Side-chain replacements in a minibinder against a Bacteroidota SDR oxidoreductase

The binder covers a surface made of the target's first strand, the loop and helix that follow it, and a stretch near the end of the chain that is rich in aromatic residues. The target is an SDR family NAD(P)-dependent oxidoreductase from Bacteroidota, possibly a single domain of it, and the binder is an 86-residue minibinder. All structures and binding outcomes here are computed predictions, not measurements.

Target sequence: MDVTLITGASDGIGKALATQLAERKHNLLLVARSADKLDRLCTQLTKTYGIQAHYIPADLSKPDAAGQVYEECQKKKADNYAVGQQCRHWLQW

Starting binder sequence: SKRFRLLVVDEERDIVVEVEVTIRRDENGELRGSPRILRRNAEVEVEVRFIEGSLVVSIRARKDGHSQLVIFVFSPEQVERILNSN

The two are predicted to dock like this:
Amino acid sequence: MDVTLITGASDGIGKALATQLAERKHNLLLVARSADKLDRLCTQLTKTYGIQAHYIPADLSKPDAAGQVYEECQKKKADNYAVGQQCRHWLQW
Amino acid sequence: SKRFRLLVVDEERDIVVEVEVTIRRDENGELRGSPRILRRNAEVEVEVRFIEGSLVVSIRARKDGHSQLVIFVFSPEQVERILNSN
Repeated sequence: MDVTLITGASDGIGKALATQLAERKHNLLLVARSADKLDRLCTQLTKTYGIQAHYIPADLSKPDAAGQVYEECQKKKADNYAVGQQCRHWLQW
Repeated sequence: SKRFRLLVVDEERDIVVEVEVTIRRDENGELRGSPRILRRNAEVEVEVRFIEGSLVVSIRARKDGHSQLVIFVFSPEQVERILNSN
């Protein structure tokens, strides 16, 4: 199952892009700092558009962010097979 | 101008794409950005846009009938940090 990864997704332009892609029936993996904003957004997008929406809280401006995202994906893989398949995307700064 | 690299890897689909993004302010103070594909083993489309001070880089890779889309969004504050870094 294909999932579109969007960083910076919890507000501003990233949130707007996530919403537009959900409307176009993209399944999403959202990465941003605020877990609370991401959870609310993913819940709203799933309810409104019927897509799969998952999130990983992370600050991608930090040097260890890619490793942090990878570790969170491994945890979610243990709890959710679909999320685990999408954890191979990397950001390098 | 400043440069940074973005890496997209999908091991299940055997996709590897590395893109260098250059950003700068021109002589009129306007933000400019351009991509350069450093490495790919897939068909790749890259778009670099500035929207209200945010930087949006979209990378779409296609290989063997599969398509992956990754969108990197940098806030205006992150853009300024990049432009002002040493």

In the starting model, the binder's sixth strand pairs with the target's first, with binder Leu69 and Ile71 making backbone hydrogen bonds. This design is the first baseline. Each mutant is made from the current baseline and compared with it.

The mutant L69I leaves predicted binding about the same. On the binder's sixth strand, isoleucine rests against target Thr4 and keeps the backbone hydrogen bond to target Leu5, just as leucine does. Moving the side chain's branch point seems to matter little, and Leu69 stays.

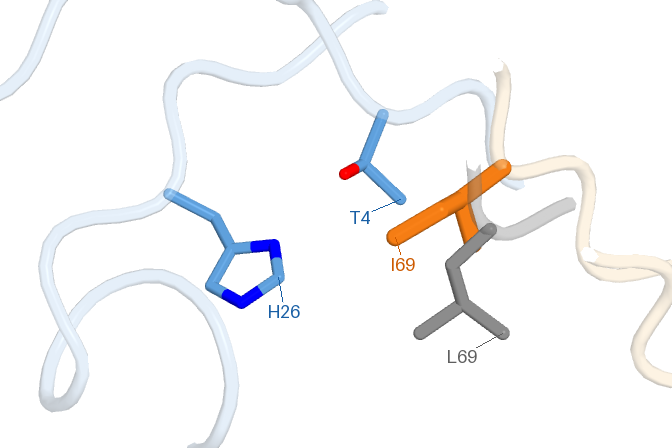
L69I beside target Thr4 and His26, with the old side chain in gray, the new one in orange and target residues in blue. Each close-up shows one of several predicted models, with close polar atoms joined by dashes; the text goes by what most predictions agree on, which may be fewer bonds.

V9R with Q68V is predicted to boost binding. On the binder's first strand, Val9 has a backbone hydrogen bond to target His89, whereas Arg9 only brushes target Gln86 and His89. On the sixth strand, Gln68 grazes target Val3, Gln86 and His89, while Val68 has no lasting contact. These contacts do not explain the gain. Valine's preference for strands may help, but neither replacement can be credited alone. Both enter the baseline.

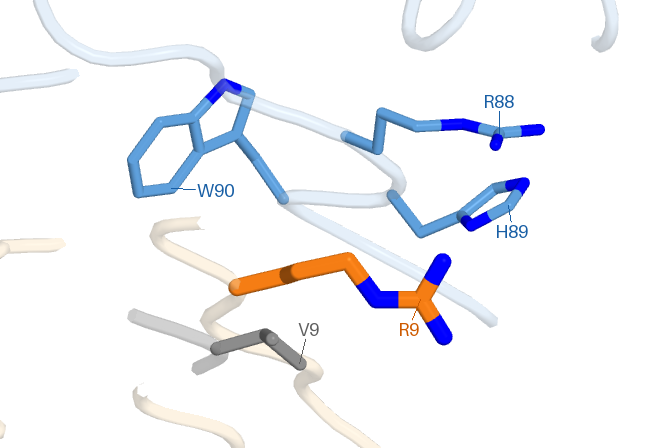
V9R with target Arg88, His89 and Trp90.

E18I with L69Y comes out level in the prediction. Binder position 18, on the second strand, does not engage the target with either side chain. Tyr69 keeps the contacts with target Thr4 and Leu5 and also reaches His26, with no evident benefit. Neither replacement is kept.

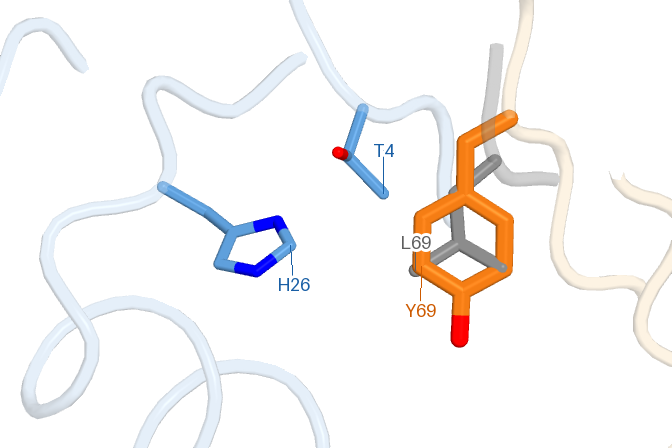
L69Y with target Thr4 and His26.

With L7I, the modelled interaction is essentially unchanged. Leu7, on the binder's first strand, lies against target His89. Ile7 instead meets target Arg88 and forms a backbone hydrogen bond with it. The exchange appears to be an even one, and the baseline keeps leucine.

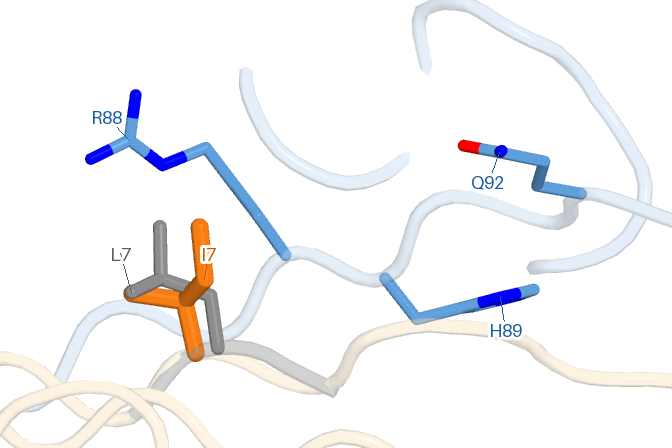
L7I with target Arg88, His89 and Gln92.

E12L with I71N is expected to reduce affinity. Binder loop position 12 has no stable contact before or after. Asn71 retains the backbone bonds to target Leu5 and Thr7 and touches target Leu17 as well as Ile6. Binder Ser67 and Leu69 gain backbone bonds to target Val3, but binder Val56 loses target Leu17. A polar amide among hydrophobic side chains plausibly costs more than the longer pairing returns, although E12L may contribute. The pair is dropped.

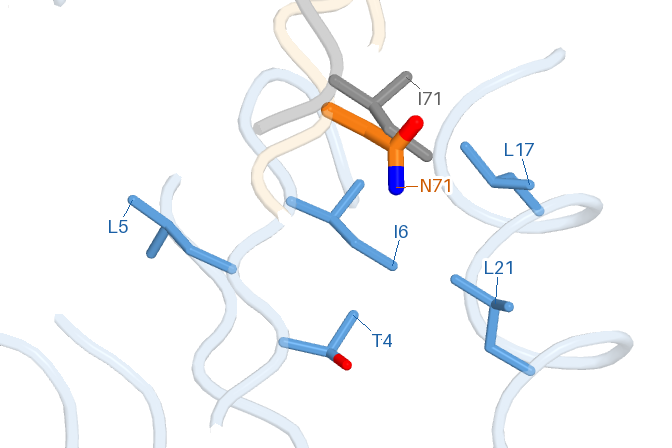
I71N with target Thr4, Leu5, Ile6, Leu17 and Leu21.

E11D with V73I is disfavored by the calculation. In a binder loop, Glu11 skims target Tyr70 and Arg88, and Asp11 skims Tyr70 and Gln86. Ile73 keeps its backbone bond to target Thr7 but loses valine's fit against target Gly14. Binder Ser54 and Val56 also part from target Ile13 and Leu17, while binder Leu6, Leu7 and Ile71 gain contacts elsewhere. The larger residue at 73 may push the binder off the target helix, though its effect is not isolated. The baseline stands.

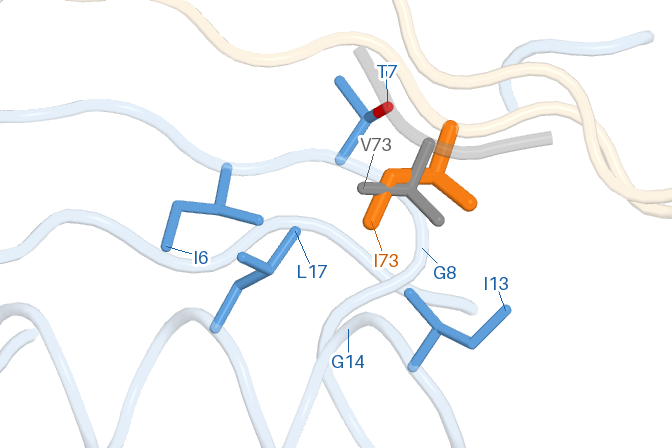
V73I with target Ile6, Thr7, Gly8, Ile13, Gly14 and Leu17.

V56G with V70W is predicted to diminish binding. Glycine removes the side chain through which the binder's fifth strand meets target Leu17, and it generally makes strands less stable. Binder Trp70 lies against target Cys87, giving up valine's contact with Leu5. Either lost hydrophobic contact could account for the result, and both valines stay.

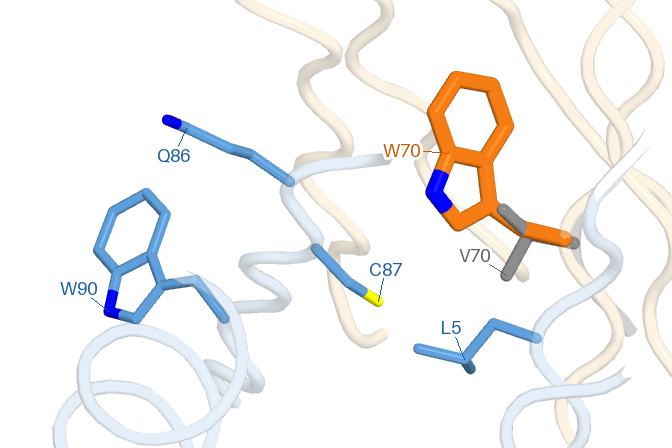
V70W with target Leu5, Gln86, Cys87 and Trp90.

R9V with E52R comes out far behind in the prediction. Binder Arg9 lightly touches target Gln86 and His89, and the restored valine holds no contact. Binder loop position 52 only grazes target Ile13, whether glutamate or arginine. Such small differences do not explain so large a loss. Removing Arg9, reversing the charge at 52, or both may be responsible, and neither change is carried forward.

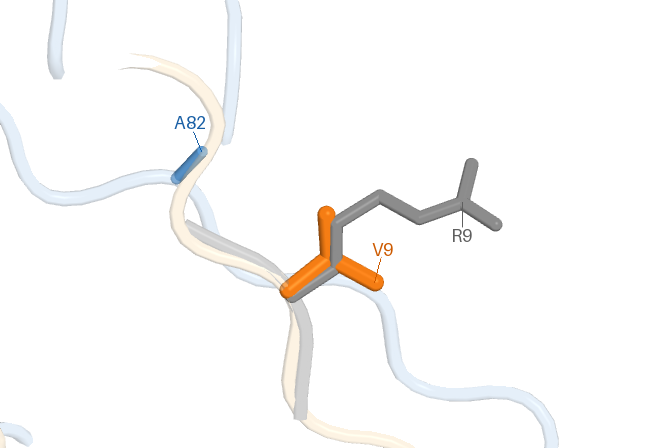
R9V with target Ala82, the old binder laid onto the new pose.

R13Q with F72Q has little effect on expected affinity. In a binder loop, Gln13 comes just within reach of target Asp2, where the baseline's Arg13 has no settled contact. Gln72 sits against target Thr7 as phenylalanine does, and binder Val73 gains a backbone-to-backbone bond with Thr7. Position 72 apparently does not require a large hydrophobic ring. The baseline is unchanged.

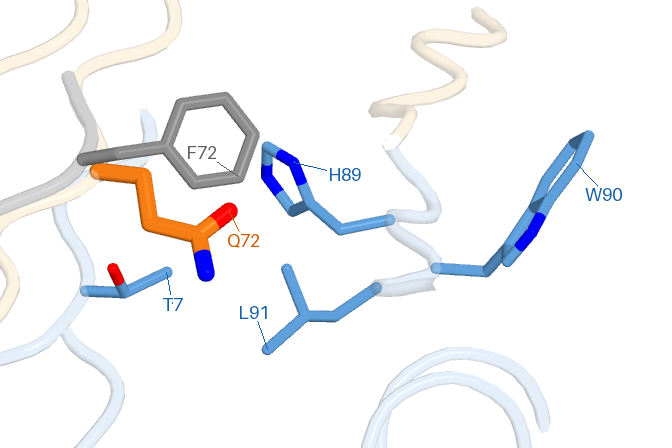
F72Q with target Thr7, His89, Trp90 and Leu91.

With S54I and I82V, the modelled interaction gets much weaker. Position 54, on the binder's fifth strand, contacts target Ile13 as either serine or isoleucine. Position 82, in the binder's helix, has no persistent contact in either form. The contacts offer no clear cause, though a bulky, branched side chain may fit poorly in the space serine occupies. Both replacements are discarded.

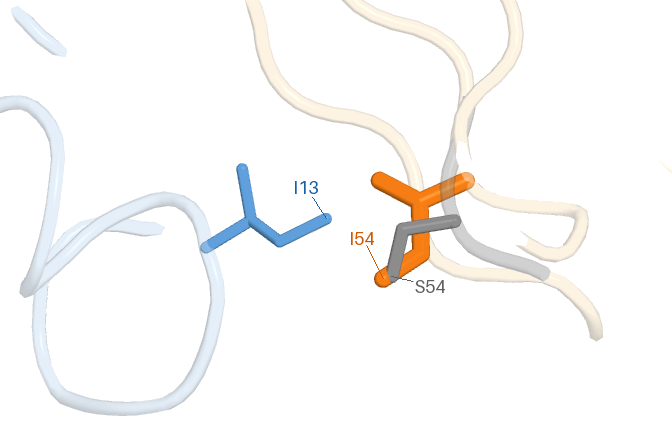
S54I with target Ile13.

F74A comes out behind in the prediction. Phe74, on the binder's sixth strand, leans on target Leu91. Alanine loses that contact, and the binder shifts on the target. The ring probably helps anchor this end of the strand, and it is retained.

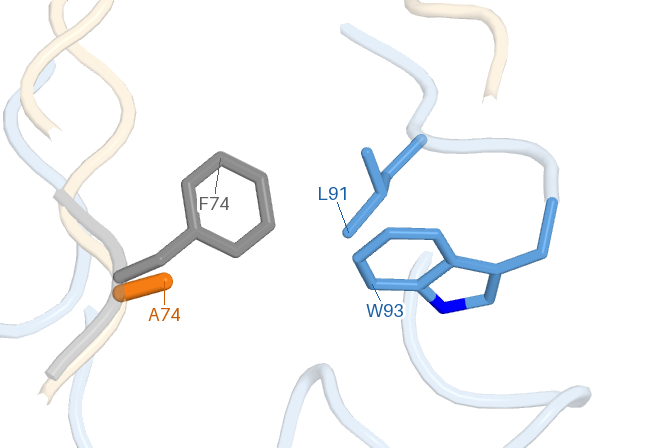
F74A with target Leu91 and Trp93.

E11H with I82V is neither favored nor disfavored by the calculation. Binder His11 settles against target Tyr70, which glutamate only brushes, while Val82 makes no regular contact and the binder's placement shifts. Since I82V is tolerated here, S54I becomes the likelier cause of the earlier large loss. The baseline remains as it is.

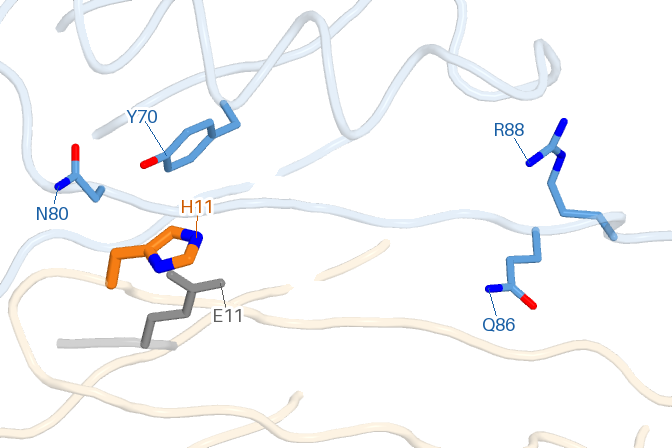
E11H with target Tyr70, Asn80, Gln86 and Arg88.

L69E is predicted to bind about as well as the baseline. Glutamate preserves the contact with target Thr4 and the backbone bond to target Leu5, and adds a hydrogen bond to Thr4. Aliphatic, aromatic and acidic residues all fare similarly here, suggesting that the backbone matters more than the side chain. Leu69 is kept.

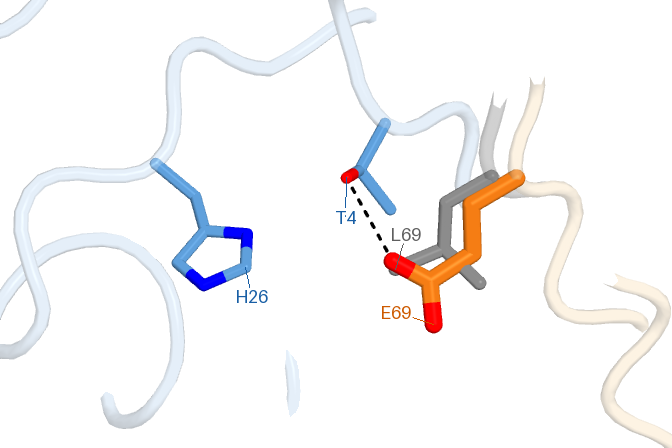
L69E with target Thr4 and His26.

I51V with V70Y is expected to reduce affinity sharply. On the binder's fourth strand, the shorter Val51 still meets target Ile13. Binder Tyr70, however, keeps only a glancing contact with target Leu5, against which valine fits closely. Both mutants with a large aromatic at 70 weaken this contact and fall behind, which suggests a site suited to a compact residue, although each carries another replacement. The pair is set aside.

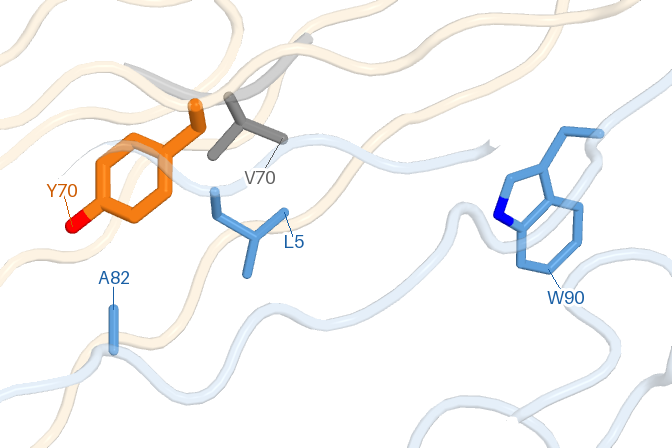
V70Y with target Leu5, Ala82 and Trp90.

F72H is expected to enhance affinity. Histidine keeps phenylalanine's contact with target Thr7, adds a hydrogen bond to it, and reaches target His89. Next door, binder Val73 now bonds to Thr7 backbone to backbone and also touches target Gly8. That backbone bond appears in the Gln72 mutant too, without a gain, so the advantage more likely comes from a ring that can both pack and hydrogen-bond beside polar residues. His72 joins the baseline.

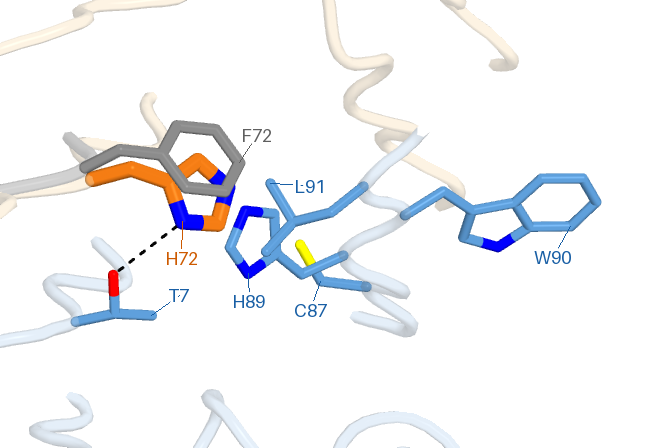
F72H with target Thr7, Cys87, His89, Trp90 and Leu91.

L69P with H72F is strongly disfavored by the calculation. Restoring Phe72 removes histidine's hydrogen bond to target Thr7 and its contact with His89. Binder Val73 reverts to its earlier bond with Thr7 and loses target Gly8, while binder Ile71 picks up target Thr4. Pro69 still touches Thr4 and bonds to the backbone of target Leu5, so its contacts reveal no defect. Yet the loss is larger than undoing F72H would suggest, and proline, with its constrained backbone and missing amide hydrogen, probably strains the paired strand. Neither replacement is adopted.

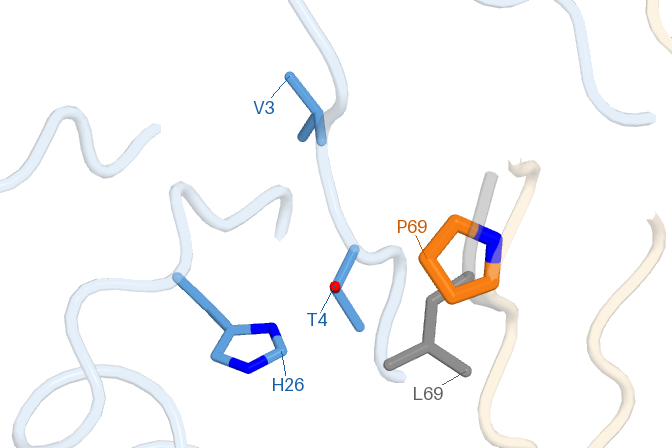
L69P with target Val3, Thr4 and His26.

The best design overall carries V9R, Q68V and F72H. It comes out far ahead of the starting binder in the prediction, and its interface is modelled with confidence.

Final binder sequence: SKRFRLLVRDEERDIVVEVEVTIRRDENGELRGSPRILRRNAEVEVEVRFIEGSLVVSIRARKDGHSVLVIHVFSPEQVERILNSN

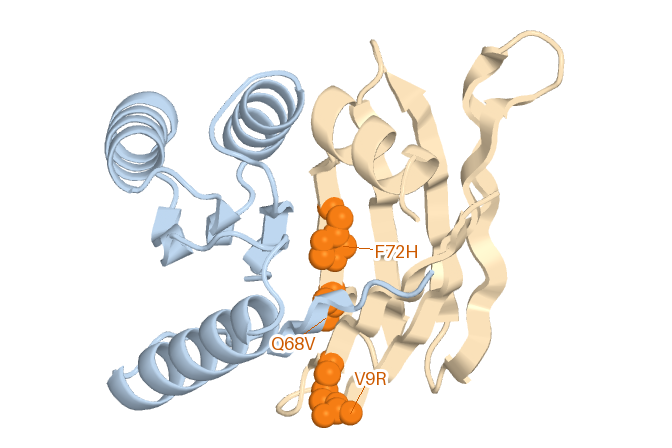
The whole final complex, with the target in pale blue, the binder in pale orange and the side chains that differ from the start as orange spheres.

Against this target, the predictions favor a binder strand whose backbone at positions 69, 71 and 73 pairs with target Leu5 and Thr7. Along that strand they favor a compact valine at 70, a hydrophobic isoleucine at 71, histidine at 72 beside target Thr7 and His89, valine at 73 against target Gly8 and Gly14, and phenylalanine over alanine at 74. The preferences at 72 and 74 rest on single replacements, while the others are inferred from pairs. Position 69 accepts varied side chains.

On the target helix, the favored design places binder Ile51 and a small Ser54 against Ile13, and binder Val56 against Leu17. Binder Arg9 and Val68 are favored together, for reasons the contacts leave open. The final model also sets binder Phe4, Arg5 and Ile82 against target Leu91, Trp90 and Trp93, respectively, and has a salt bridge from binder Arg13 to target Asp2, though none of these is shown to be essential. With the caution due to paired replacements, the predictions argue against proline at 69, large aromatics at 70, a polar residue at 71, extra bulk at 54 or 73, and glycine at 56.